Sequence edits in a minibinder against L-rhamnose mutarotase

Target, a eukaryotic L-rhamnose mutarotase: MRYAFTTTVKDGKMEEYLHYHDHIWPEVCRGLRAAGVTQLTIFRAPNTSTLFLYVTTAGATDLGEATGPRSRYREDPKCQEWEELMDADFHGGWTALDEVHASDREWVGALR

Starting binder: MEEVIDRVMEIAKKYLSDSQRFILSRSMEKYLKRLEKNGGDLEESMKELMEEAGNMSREEFIFYMLFYYLLKKYLKQ

Here is the predicted structure of the unmutated complex.
Amino acid sequence: MRYAFTTTVKDGKMEEYLHYHDHIWPEVCRGLRAAGVTQLTIFRAPNTSTLFLYVTTAGATDLGEATGPRSRYREDPKCQEWEELMDADFHGGWTALDEVHASDREWVGALR
Amino acid sequence: MEEVIDRVMEIAKKYLSDSQRFILSRSMEKYLKRLEKNGGDLEESMKELMEEAGNMSREEFIFYMLFYYLLKKYLKQ
């Protein structure tokens, strides 16, 4: 499944946010992959505090159940610590984005 | 508390998209942590989260209000 979200980083926190992701904790990497995340990409609109999060999951994995507060992912205290740190210190809640076009769905007939 | 969480998640499965459920789960965690910090004070916890409005999405706001309402009914406040 595909998910897209947007948020803003808190004033003065962008450099530290980027540094944390440049040095992402291995427990988080392994935990998200085990939860069914097949890729996760963060884009920044240049010279802004705006982030875009793009996530894909294996099969019918529900991202909220797989990574949320009662998930197996949160049983690793490093994963729990990472999620608390990101949500508390760096940004507000995520806003869901609409998927208005996807070529692997929309182009199948034209690419036959 | 688990009963309220289970009820919220059951409602979410019926009415919310997968992306909205992702947002709900994280919003619920934030409120529960604020409640723990504030000794279970529902009103103070909601006020503090609302004061962070510059970082609050519309979906997050709606979910805080839903969760506040259900907790208030559960605790008979």

All structures, and the effect of every sequence change, were computed rather than measured.

Step 1. Binding to the target under R21K was predicted to be impaired relative to the starting binder, the initial reference. The edit kept a positive charge in the binder's second helix. Neither sequence could be placed reliably on the target, so contacts offered no explanation.

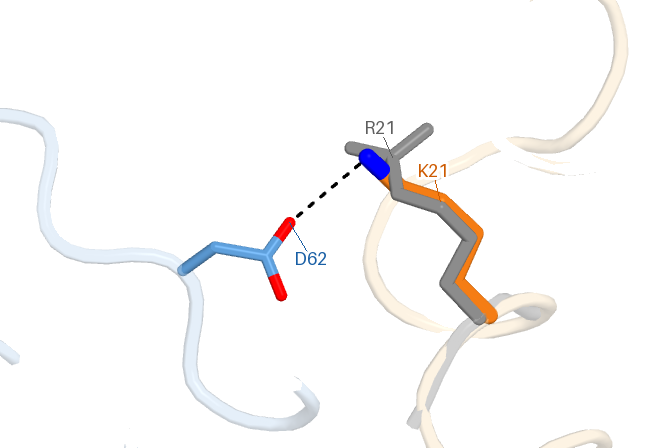
R21K near target Asp62, with the old side chain in gray, the new one in orange and target residues in blue. The close-ups each come from a single predicted structure, whose polar contacts are dashed; some don't hold up in repeat predictions, and the text doesn't count them.

Step 2. With R21E, binding was likely to be poorer. Reversing the charge left the binder's placement unresolved, and Arg21 was retained.

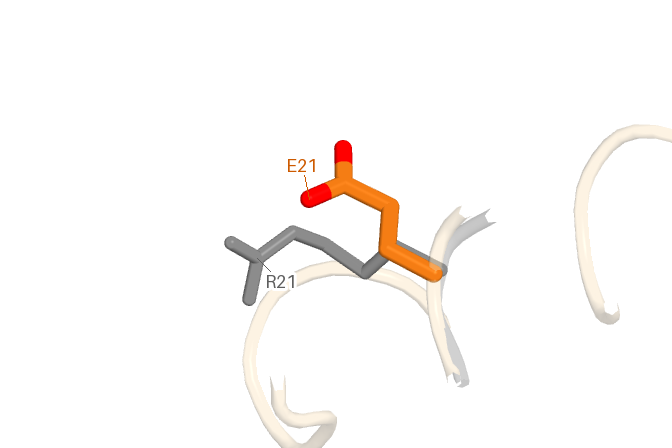
R21E, with the old binder laid onto the new pose and no target residue near enough to draw.

Step 3. Once R21I+R26S+E29M was made, the binder was expected to grip the target more loosely than the reference. Three charges were removed from the second helix, but with the pose still uncertain, no single edit could be blamed.

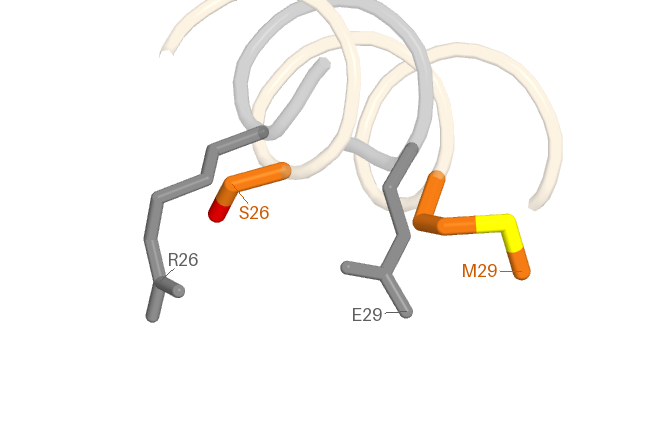
R26S and E29M, with the old binder laid onto the new pose and no target residue within drawing range.

Step 4. Here K33R raised predicted binding, and the variant became the reference. A defined pose emerged, with Arg33 of the second helix lying against target Gln80 and forming a salt bridge with target Glu84. Arginine's longer reach and broader charged group may have helped settle the binder.

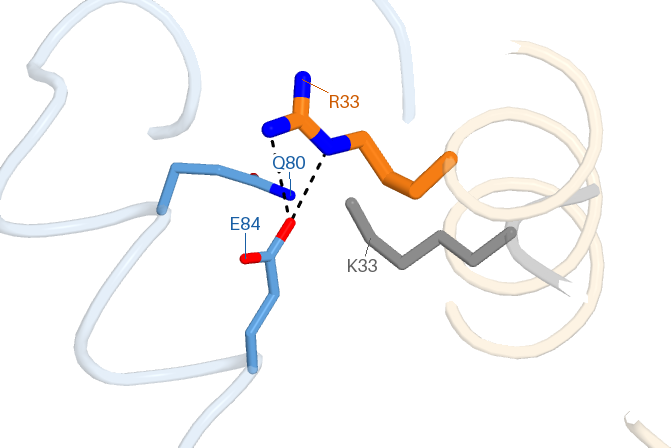
K33R with target Gln80 and Glu84.

Step 5. Modelled binding under D18P was improved, and the edit was carried forward. Asp18, at the start of the second helix, had touched target Met1 and Tyr3 but sat near the like charge of target Asp62. Proline, which suits a helix's first turn, kept both contacts and probably relieved that repulsion. Binder Ser19 and Glu60 also gained hydrogen bonds to the backbone of target Ala4 and Trp94, respectively.

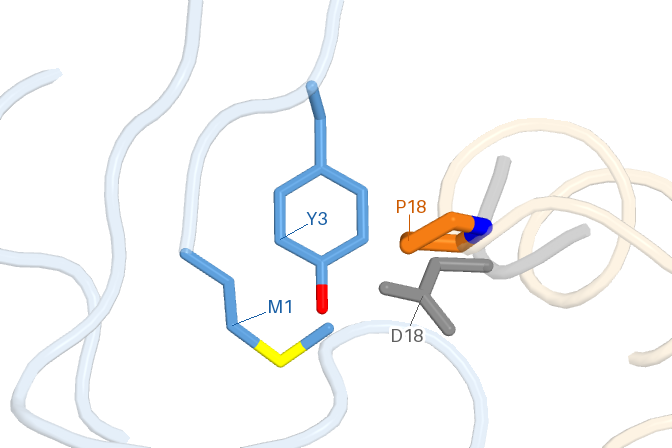
D18P with target Met1 and Tyr3.

Step 6. With S25E, binding was likely to be weaker, and the reference stood. Ser25, midway along the second helix, had rested on target Gly64 and hydrogen-bonded to its backbone. Glutamate touched Gly64 and Pro69 without that bond, while binder Glu2 and Ile5 lost packing against the target's Pro69–Arg70 loop. A long, charged side chain probably fitted poorly this close to the target backbone.

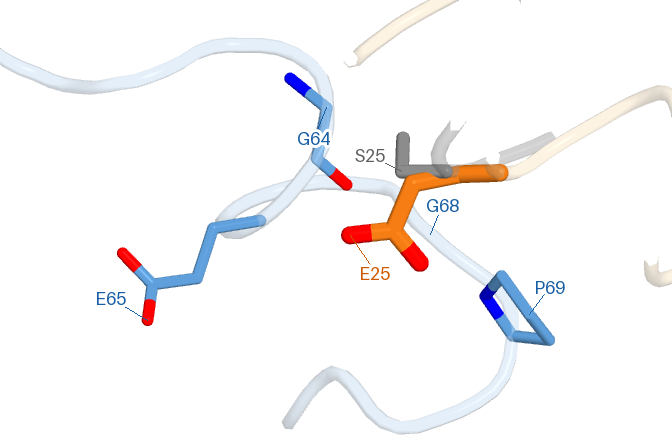
S25E with target Gly64, Glu65, Gly68 and Pro69.

Step 7. Once R26I was made, a looser grip was predicted, so Arg26 stayed. Although near the positive target Arg74, it had formed salt bridges with target Glu83 and Asp87 and leaned on Trp94. Isoleucine only grazed target Thr67, Gly68 and Arg74. The site appeared to need a long side chain able to reach the acidic residues.

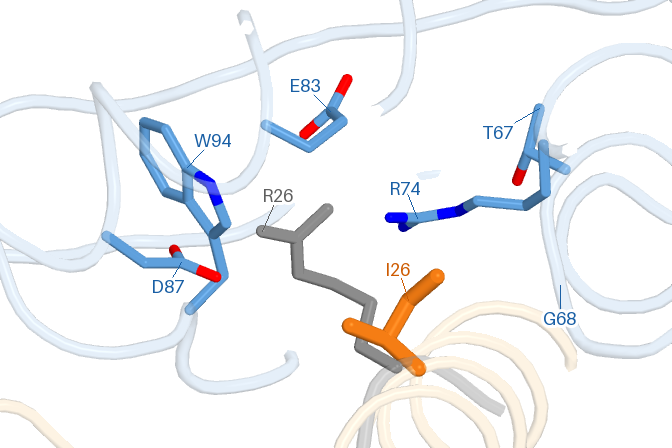
R26I with target Arg74, Glu83, Asp87 and Trp94.

Step 8. Here E2W+S19W+F22S lowered predicted binding sharply and was discarded. In the binder's first helix, Glu2 had paired with target Arg70. In the second, Ser19 had nestled against target Phe5 and Ala96, and Phe22 had covered target Phe5, Leu63 and Gly64. The variant had no reliable pose, and the three effects could not be separated.

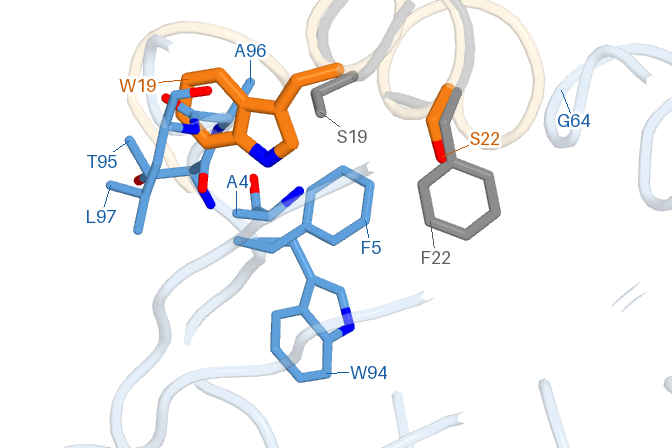
S19W and F22S laid onto the earlier design's pose, near target Ala4, Phe5, Gly64 and Ala96.

Step 9. Computed binding under S19F was impaired, and the edit was dropped. Phenylalanine gave up serine's hydrogen bond to target Ala4 and its contacts with Phe5 and Ala96, meeting target Met1 and Tyr3 instead. Binder Ile23 also lost contact with target Phe5. The ring seemed too large for the space that serine had occupied.

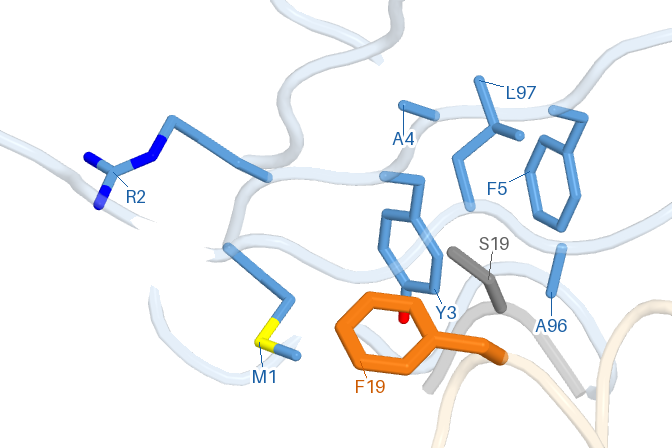
S19F with target Met1, Tyr3, Ala4, Phe5 and Ala96.

Step 10. With E2Q+S19V+R26N, binding was likely to be far poorer, and the reference was kept. No dependable pose remained. The edits removed the charges that had paired with target Arg70, Glu83 and Asp87, and put a branched side chain at position 19. Any of these could have contributed.

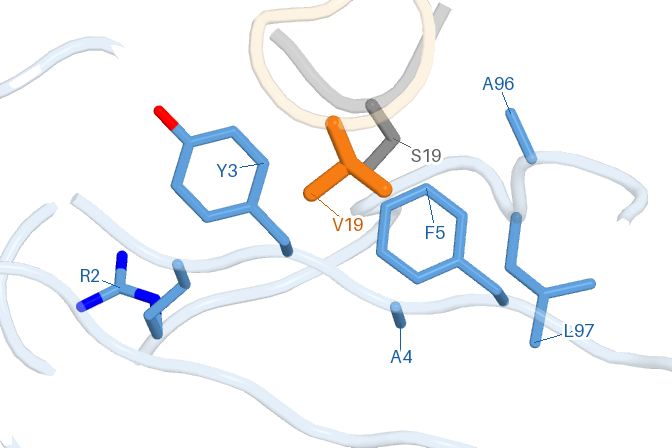
S19V laid onto the earlier design's pose, near target Ala4, Phe5 and Ala96.

Step 11. Once E2W was made, the binder was expected to grip about as tightly as the reference, which remained in place. Tryptophan lost the salt bridge to target Arg70 but still lay against that residue. The pose shifted, and a new salt bridge from binder Glu29 to target Arg74 may have compensated. This tolerance pointed to S19W, F22S or both as the main liability in step 8.

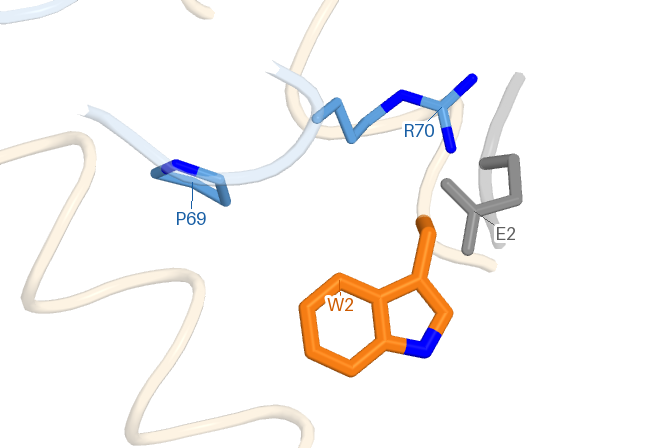
E2W with target Pro69 and Arg70, the old binder laid onto the new pose.

Step 12. Here E59Q raised predicted binding and gave a new reference. Glu59, in the binder's fourth helix, had touched target Thr95 and hydrogen-bonded to the backbone of Ala96. Glutamine kept both interactions and added packing against Ala96, although binder Arg33 lost its salt bridge to target Glu84. A neutral amide probably cost less than a carboxylate to bury against this loop.

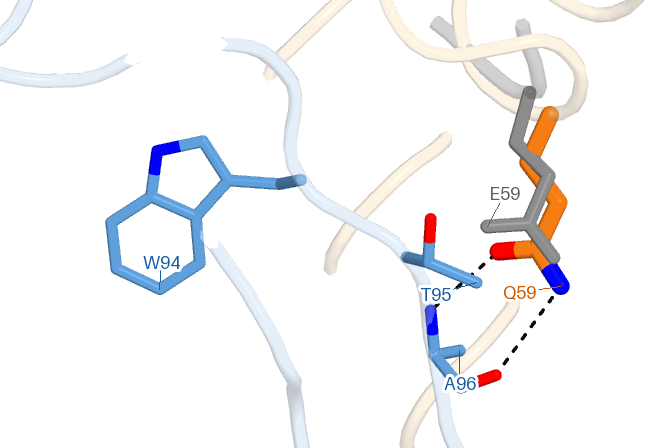
E59Q with target Trp94, Thr95 and Ala96.

Step 13. Binding under I23Q was predicted to be impaired, and Ile23 was retained. From the second helix, isoleucine had filled a hydrophobic patch formed by target Phe5, Trp94 and Ala96. Glutamine traded those contacts for a hydrogen bond to the Ala96 backbone, while binder Ser57 and Gln59 lost their bonds to the same loop. Nonpolar packing appeared to be worth more here.

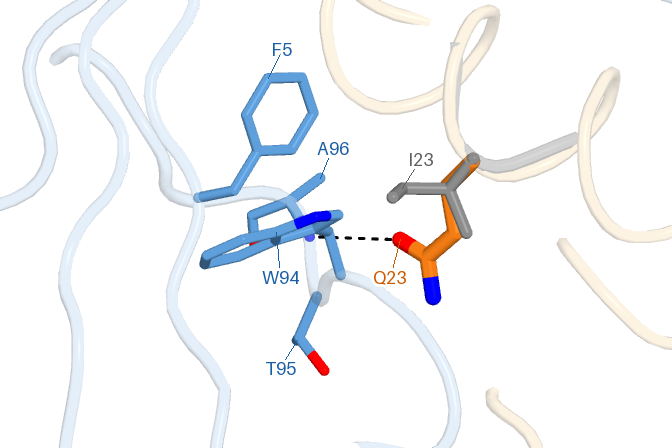
I23Q with target Phe5, Trp94 and Ala96.

Step 14. With E2D+S19A+S25A, binding was likely to be better, and all three edits entered the reference. Asp2 kept the salt bridge to target Arg70 and added a hydrogen bond to it through its own backbone. Ala19 still met target Phe5 and Ala96, and Ala25 still met target Gly64, though both serine hydrogen bonds were gone. No edit could be credited alone, but small size seemed to matter more than a hydroxyl at positions 19 and 25.

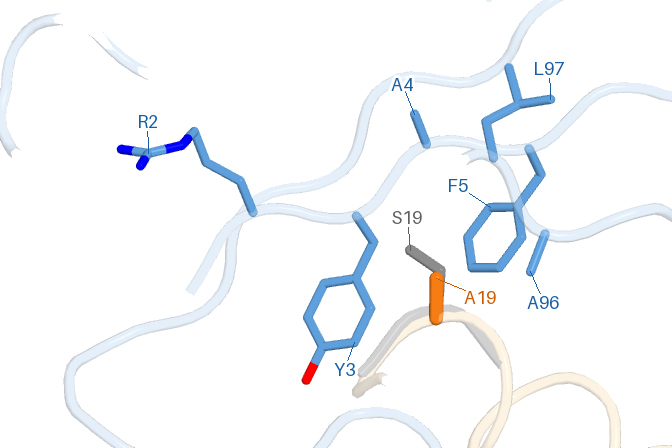
S19A with target Ala4, Phe5 and Ala96.

Step 15. Once Q20F+R33E+E60L was made, a much looser grip was predicted, and the variant was rejected. Phe20 pressed against target Ala96, which glutamine had only brushed. However, Glu33 lost arginine's contact with target Gln80 and its hydrogen bond to the Arg74 backbone. Leu60 likewise lost glutamate's packing and hydrogen bonding at target Gly93 and Trp94. The two losses plausibly outweighed the gain, though their shares were unknown.

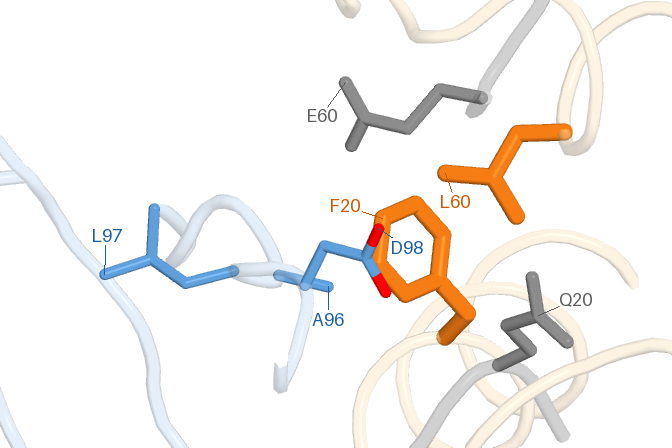
Q20F and E60L near target Ala96, Leu97 and Asp98, with the old binder laid onto the new pose.

Step 16. Here F22Y kept predicted binding about steady, and Phe22 stayed. Tyrosine covered the same target residues, Phe5, Leu63 and Gly64, and its hydroxyl made no new bond. The shared aromatic ring apparently supplied what the site needed.

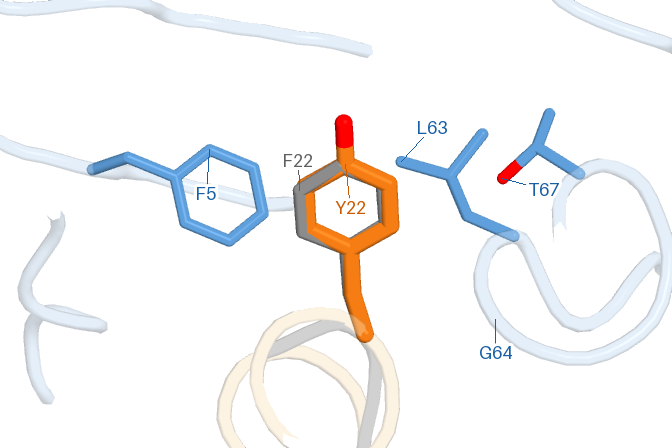
F22Y with target Phe5, Leu63, Gly64 and Thr67.

The best design was that of step 14, carrying E2D+D18P+S19A+S25A+K33R+E59Q. It had a confidently modelled interface and was predicted to bind far better than the starting binder.

Final binder: MDEVIDRVMEIAKKYLSPAQRFILARSMEKYLRRLEKNGGDLEESMKELMEEAGNMSRQEFIFYMLFYYLLKKYLKQ

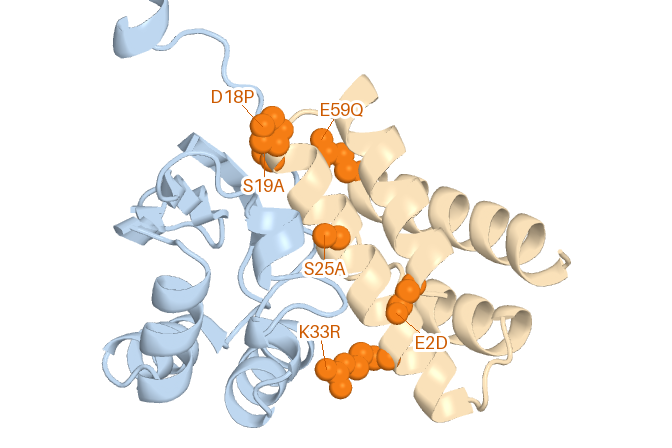
The final complex, with the target in pale blue, the binder in pale orange and side chains that differ from the start as orange spheres.

The predictions favored a binder whose second helix carried most of the interface. Its core needed an aromatic ring at position 22, over target Phe5, Leu63 and Gly64, and a hydrophobic side chain at 23, against target Phe5, Trp94 and Ala96. Small residues suited positions 19 and 25, and proline suited 18, beside target Met1 and Tyr3.

Around that core, the predictions favored arginine at binder positions 21, 26 and 33, which in the final model met target Asp62, Asp87 and Gln80, respectively. Binder Asp2 and Asp6 paired with target Arg70, although position 2 also tolerated tryptophan. Binder Asn55, Ser57, Gln59 and Glu60 hydrogen-bonded to the target backbone between Gly93 and Ala96, with a neutral amide preferred at 59.

The predictions argued against bulk at binder position 19, glutamate at 25, a polar residue at 23, an acid at 18 near target Asp62, and replacing Arg26 with a shorter, uncharged side chain. Changing Arg33 and Glu60 also looked costly, though that evidence came from combined edits.